# Substitutions in a minibinder against Dam methyltransferase

The binder covered a largely helical surface of bacterial DNA N-6-adenine-methyltransferase (Dam), together with neighboring loops, where leucines lay among polar and charged side chains. All structures and outcomes here were computed, and none came from an assay.

Target sequence: MASIAPPAHTRNAETTDSWITPPGIINDLGPFDLDPCACEPQPWACAKRQYTESDNGLLLPWDGFVWCNPPYGKLMTHWLNRMALHSNGIALVFARTETRSFFADVWPFASSLLFIKGRLTFYRPDGSKPKEGHNSGGPSVLIGYGDEAERRLANSSIAGQLIKTIRKTN

Starting binder, 65 residues: MERSDDDEDERRRRRLFIFMIQLRRLLSLIAEPKSGGSSGGEEAFEDVIIKMMIAFAALRDEKRR

The predicted pose of the binder on its target:
């Protein structure tokens, strides 16, 4: 039993699912009440309360102002859908604006988006930075859901371009 | 304040609207089974079911308040 290691999804340092949000982002946009998909382990907290992967936070109770850096891949649409329903939080994702997930869960419901200038360096779960893969993803966007999120993104000192959506009718 | 109550009603209507979207997707998938790309149909069905579960979880959160 001691040698039973789950397959690839226990390799937090090498997977996109376990990338740690830079603390400057959290400090600028915070405080947050809940991080429902927190990495395990985490070198610093992104919110007052966390649910981790083992908690299945997607379906647990959400309360307060939410921070969400969702896992990439098939599951991302579900997390963004929950963020849209909750309508009181900020999500951080890659700016893949043409995808089904964006058209299902972001464009129809976001109050504002902050497209970050440059590329973020995500940290490993132990708090270290990747050596050369500091930009192993693409450009990042902060998605605001709800009025408080819109206010925080508008008042942010994070370098980027803030965009508000105009909903198409019909 | 009155604005606060209006905002809460607006969130409730949005949640119901999102739930109805998923219900219509589910009914469409059941009524017209599509065999083109069978893995695509399975993923769409799974996506609808999970998003309906998410909608119920969000509705539960509202009722607890």
């Amino acid at each position: 039993m001691a040698s039973i290691a789950p397959p690839a999804h226990t390799r937090n340092a090498e997977t996109t699912d376990s990338w740690i949000t830079p603390p400057g982002i959290i400090n600028d946009l915070g405080p947050f009440d809940l991080d429902p998909c927190a990495c395990e382990p985490q070198p610093w907290a992104c919110a007052k309360r966390q649910y981790t992967e083992s908690d299945n936070g997607l379906l647990l109770p959400w309360d307060g102002f939410v921070w969400c850096n969702p896992p990439y891949g098939k599951l991302m649409t579900h997390w963004l859908n929950r963020m849209a329903l909750h309508s009181n939080g900020i999500a951080l994702v890659f700016a893949r604006t043409e995808t089904r997930s964006f058209f299902a869960d972001v464009w129809p419901f976001a109050s504002s988006l902050l497209f970050i200038k440059g590329r973020l360096t995500f940290y490993r779960p132990d708090g270290s930075k990747p050596k050369e893969g500091h930009n192993s993803g693409g450009p990042s966007v902060l998605i605001g859901y709800g009025d408080e999120a819109e206010r925080r993104l508008a008042n942010s000192s994070i370098a980027g371009q803030l965009i508000k959506t105009i909903r198409k009718t019909n | 304040m009155e604005r606060s109550d209006d905002d809460e009603d607006e969130r409730r209507r949005r949640r119901l609207f999102i739930f109805m979207i998923q219900l219509r997707r589910l009914l469409s998938l059941i009524a017209e089974p599509k065999s083109g790309g069978s893995s695509g149909g399975e993923e769409a069905f799974e996506d609808v079911i999970i998003k309906m579960m998410i909608a119920f979880a969000a509705l539960r959160d509202e009722k607890r308040r």

The binder's first helix lay against target Leu85 and Phe109. Its second ran along target His78, Asn81 and Arg82 to the loop spanning Leu58 to Trp62.

## Trial 1

The variant combining Asp47 to Leu and Arg60 to Lys was predicted to perform worse than the running best, the starting design. On the second helix, Leu47 gave up a hydrogen bond to target His78. Arg60 had hydrogen-bonded to the backbone of target Leu59 and Leu60 and rested on Pro61, whereas lysine found no lasting partner. Either loss could have mattered.

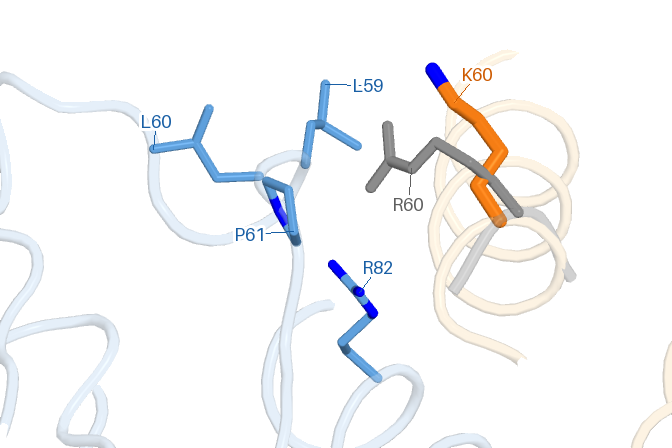
Arg60 to Lys, with the old side chain gray, the new one orange, and target Leu59, Leu60, Pro61 and Arg82 blue. The close-ups each come from a single predicted structure, whose polar contacts are dashed; the description keeps to bonds found in a majority of the models.

## Trial 2

Arg60 to Ser was modeled alone and appeared to impair binding. Serine was probably too short to replace arginine's hydrogen bonds to the target loop, but the variant could not be placed reliably, leaving that explanation uncertain.

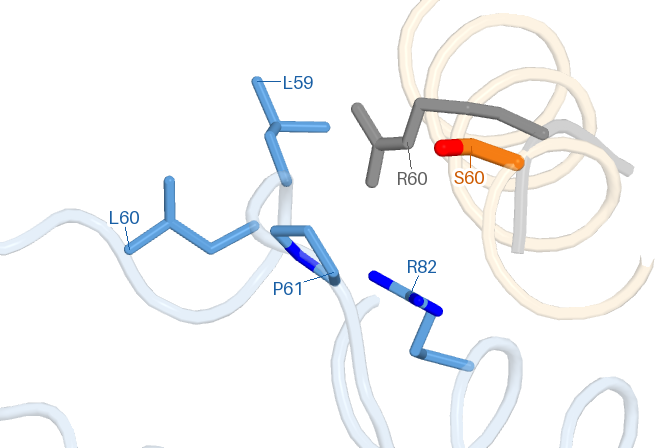
Arg60 to Ser beside target Leu59, Leu60, Pro61 and Arg82.

## Trial 3

With Ile18 to Gln, on the first helix, predicted binding was preserved. Glutamine kept contact with target Leu85, lost Phe109 and hydrogen-bonded to Asn81. The polar gain may have offset the lost packing. The starting design remained the running best.

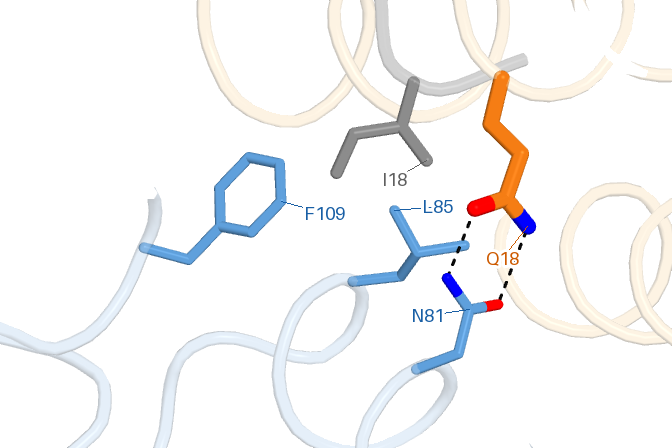
Ile18 to Gln near target Asn81, Leu85 and Phe109.

## Trial 4

The Ile18 to Val variant was predicted to perform far better than the running best. Though one carbon smaller, valine retained target Leu85 and Phe109 and added Ala84, suggesting that it let the helix settle more snugly. Binder Arg14 also traded a hydrogen bond to target Ser87 for packing against Ser87 and Gly146. Val18 was carried forward.

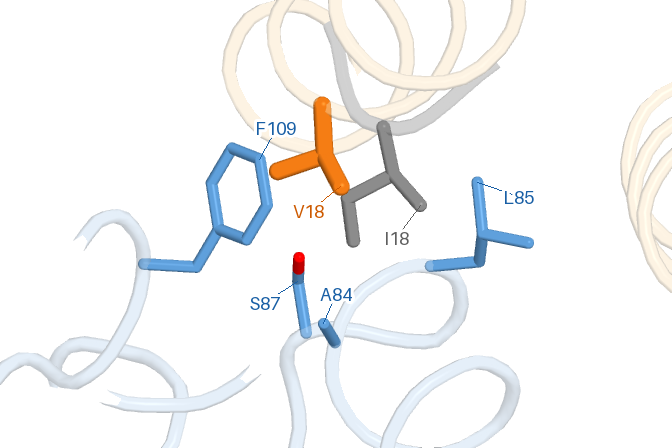
Ile18 to Val, with the old binder laid onto the new pose, near target Ala84, Leu85, Ser87 and Phe109.

## Trial 5

Arg25 to Lys and Lys51 to Arg, modeled together, appeared to impair binding severely. On the first helix, Arg25 had hydrogen-bonded to the backbone of target Ala104 and lain against Phe109; lysine held neither. On the second, Arg51 gained a hydrogen bond to target Thr77 and a salt bridge to Asp105 but lost His78. Conserving charge was evidently insufficient, though neither substitution was isolated.

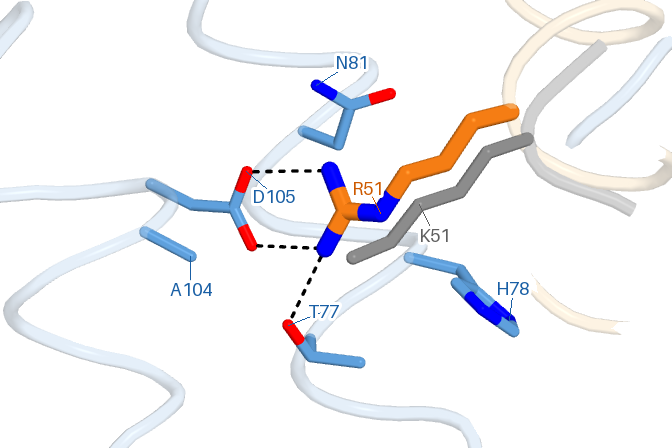
Lys51 to Arg with target Thr77, His78, Asn81, Ala104 and Asp105.

## Trial 6

With Gln22 to Tyr and Lys51 to Ser, predicted binding was enhanced. On the first helix, tyrosine kept glutamine's contacts with target Leu85 and Phe109 and its hydrogen bond to Asp105, while adding Asn81 and Ala84. Ser51 only grazed target His78 and Asn81, where lysine had packed. A ring tipped with a hydroxyl plausibly suited this partly nonpolar patch, but the gain belonged to the pair. Both were carried forward alongside Val18.

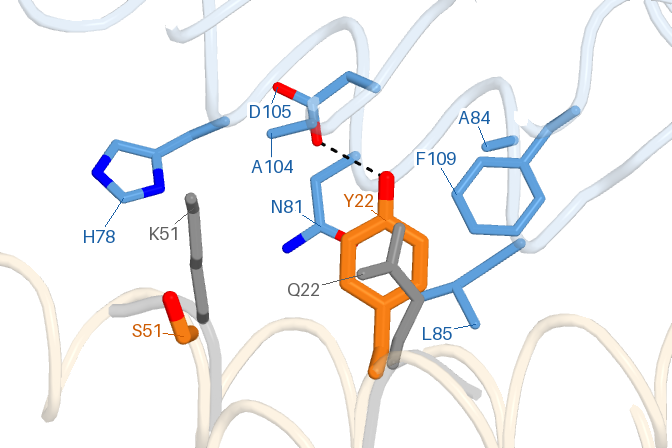
Gln22 to Tyr and Lys51 to Ser with target His78, Asn81, Ala84, Leu85, Asp105 and Phe109.

## Trial 7

The Phe17 to Ser variant was predicted to perform on par with the running best and was not kept. Neither side chain at this first-helix position engaged the target steadily, which probably made the ring dispensable.

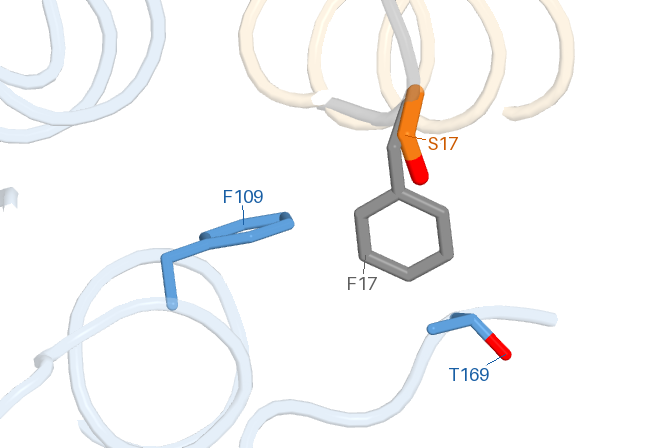
Phe17 to Ser with target Phe109 and Thr169.

## Trial 8

Met53 to Glu, modeled on the second helix, appeared to impair binding greatly. Glutamate still touched target Leu59, as methionine had, but the binder shifted. Binder Val18 lost target Ala84 and Phe109, and binder Phe19 lost target Leu85, while binder Ile21 and Arg25 gained contacts. The rearrangement may have caused the decline, but the local contact did not explain the shift.

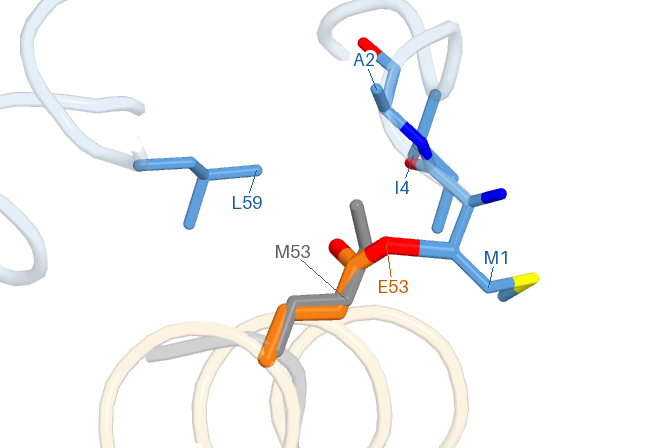
Met53 to Glu with target Met1, Ala2, Ile4 and Leu59.

## Trial 9

With Glu8 to Arg and Asp47 to Ser, predicted binding was preserved. Position 8, on the first helix, had no stable target partner with either charge. Ser47 lost aspartate's hydrogen bond and merely brushed target His78, suggesting that this bond contributed little. Neither substitution was kept.

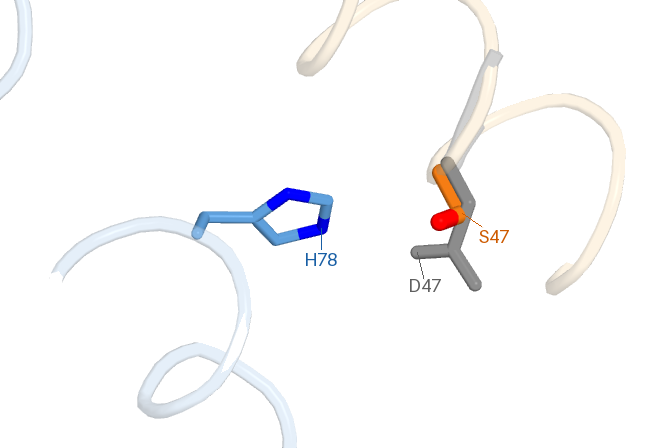
Asp47 to Ser beside target His78.

## Trial 10

The variant pairing Arg14 to Lys with Lys34 to Val was predicted to perform far worse than the running best. On the first helix, Lys14 failed to keep arginine's salt bridge to target Asp147, perhaps through shorter reach. Binder loop position 34 made no steady contact before or after, although an indirect effect of valine remained possible.

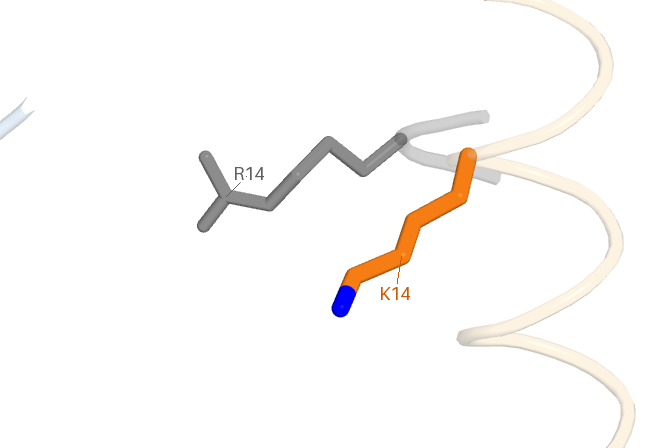
Arg14 to Lys, with the old binder laid onto the new pose and no target residue near enough to draw.

## Trial 11

Met52 to Ala, when modeled, appeared to leave binding unaffected. Neither residue at this second-helix position made lasting contact with the target, so shortening it presumably cost the interface nothing. The running best stood.

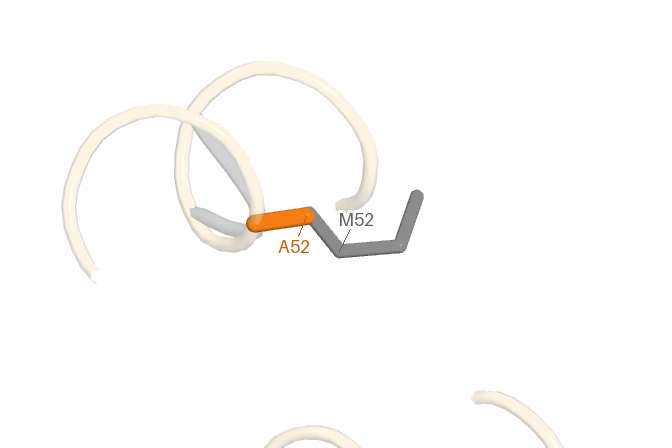
Met52 to Ala, with no target residue close enough to show.

## Trial 12

With Asp47 to Ser and Met53 to Glu, predicted binding was preserved. Ser47 scarcely reached target His78, and Glu53 remained against target Leu59. Glu53 alone had fared far worse, so a simple intolerance of charge beside that leucine could not account for both trials. The contacts left the difference unexplained, and the pair was not kept.

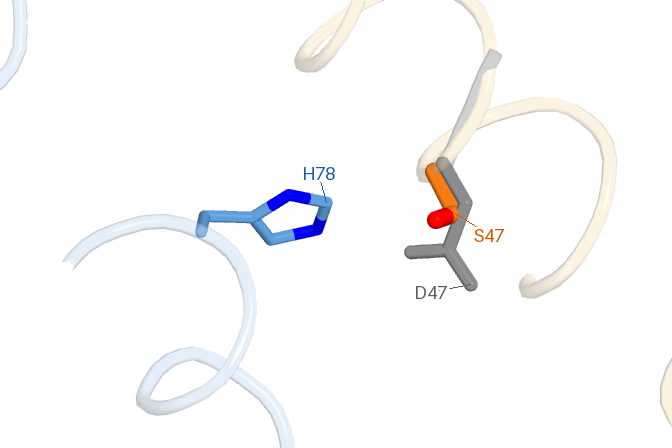
Asp47 to Ser shown with target His78.

## Trial 13

Asp47 to Ser alone was predicted to perform on par with the running best, which stayed in place. Here serine retained the hydrogen bond to target His78, suggesting that a negative charge was unnecessary at this position.

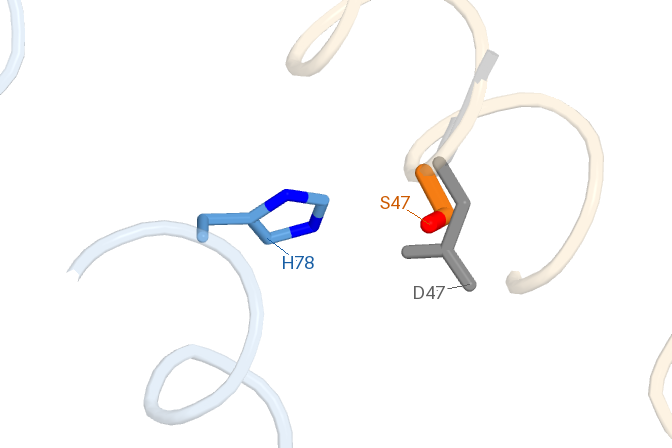
Asp47 to Ser next to target His78.

## Trial 14

Arg25 to Phe and Arg65 to Gly, modeled together, appeared to impair binding sharply. Arg25 had hydrogen-bonded to the backbone of target Ala104, and the terminal Arg65 to target His86. Neither replacement had a side chain capable of such bonds, but the variant's placement was too uncertain to establish its contacts.

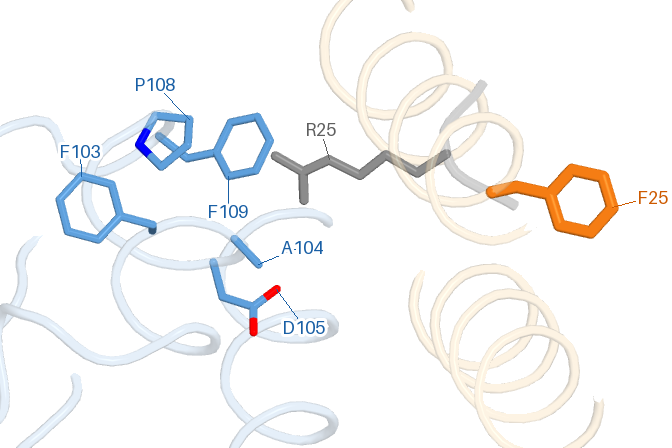
Arg25 to Phe, with the variant laid onto the earlier design's pose, near target Phe103, Ala104, Asp105, Pro108 and Phe109.

## Trial 15

With Glu10 to Gln and Ile54 to Met, predicted binding was greatly diminished. Position 10, on the first helix, had no steady partner in either form. On the second, Met54 met target Leu58, His78, Asn81 and Arg82 just as isoleucine had, but binder Ala57 lost target Leu59. The longer, more flexible methionine may have fitted less well, though the contacts hardly explained so large a decline for the pair.

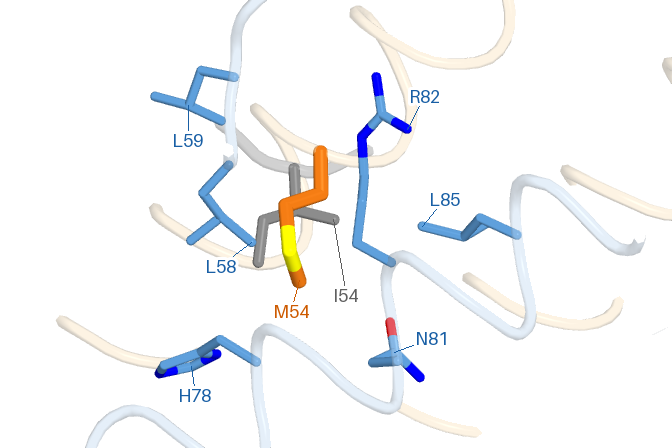
Ile54 to Met among target Leu58, Leu59, His78, Asn81, Arg82 and Leu85.

## Trial 16

The variant with Ile21 to Tyr and Tyr22 to Leu was predicted to perform far worse than the running best. Ile21 had touched only target Phe109; Tyr21 took over all of Tyr22's partners, while Leu22 disengaged. The binder shifted, pulling its Val18 off target Ala84 and Phe109 and its Phe19 off target Leu85. Seating a tyrosine from the neighboring position may have displaced the first helix.

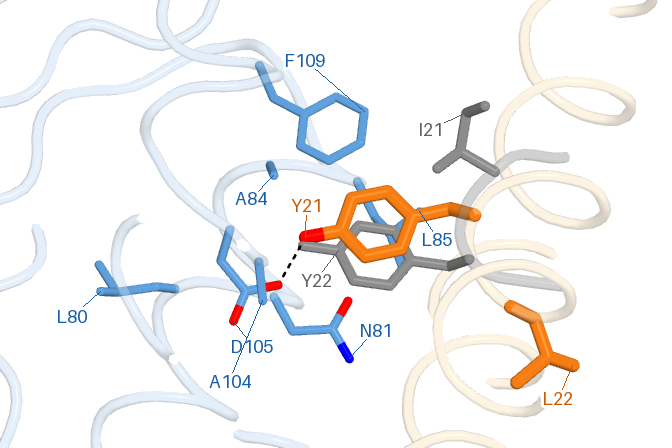
Ile21 to Tyr and Tyr22 to Leu with target Asn81, Ala84, Leu85, Asp105 and Phe109.

## The final design and what the target favored

The overall best came from trial 6 and carried Ile18 to Val, Gln22 to Tyr and Lys51 to Ser. It was predicted to bind far better than the start, with a confidently modeled interface.

Final sequence: MERSDDDEDERRRRRLFVFMIYLRRLLSLIAEPKSGGSSGGEEAFEDVIISMMIAFAALRDEKRR

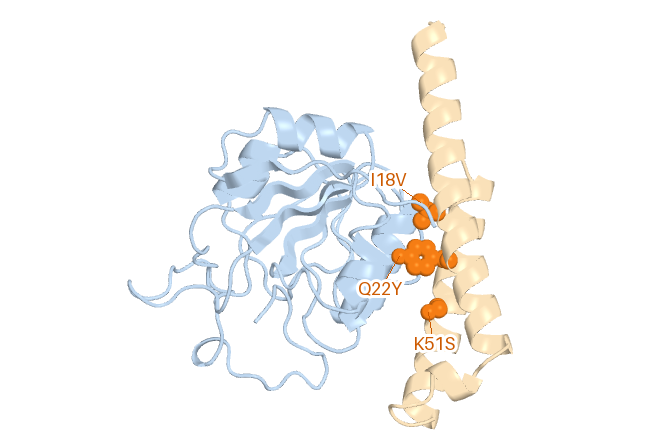
The final complex, with the target pale blue, the binder pale orange and side chains that differ from the start as orange spheres.

On the binder's first helix, the predictions favored covering target Ala84, Leu85 and Phe109 with a compact valine at 18 and a tyrosine at 22 that also hydrogen-bonded to target Asp105. That tyrosine was introduced only together with Ser51. On the second helix, they favored arginine at 60, reaching the target loop's backbone. Paired substitutions also supported, less directly, a branched isoleucine at 54 and arginines at 14 and 25, facing target Asp147 and Ala104 respectively.

Binder positions 17, 47 and 52 tolerated smaller residues. The predictions argued against treating lysine as equivalent to an interface arginine, moving the tyrosine to position 21, or introducing Glu53 on its own.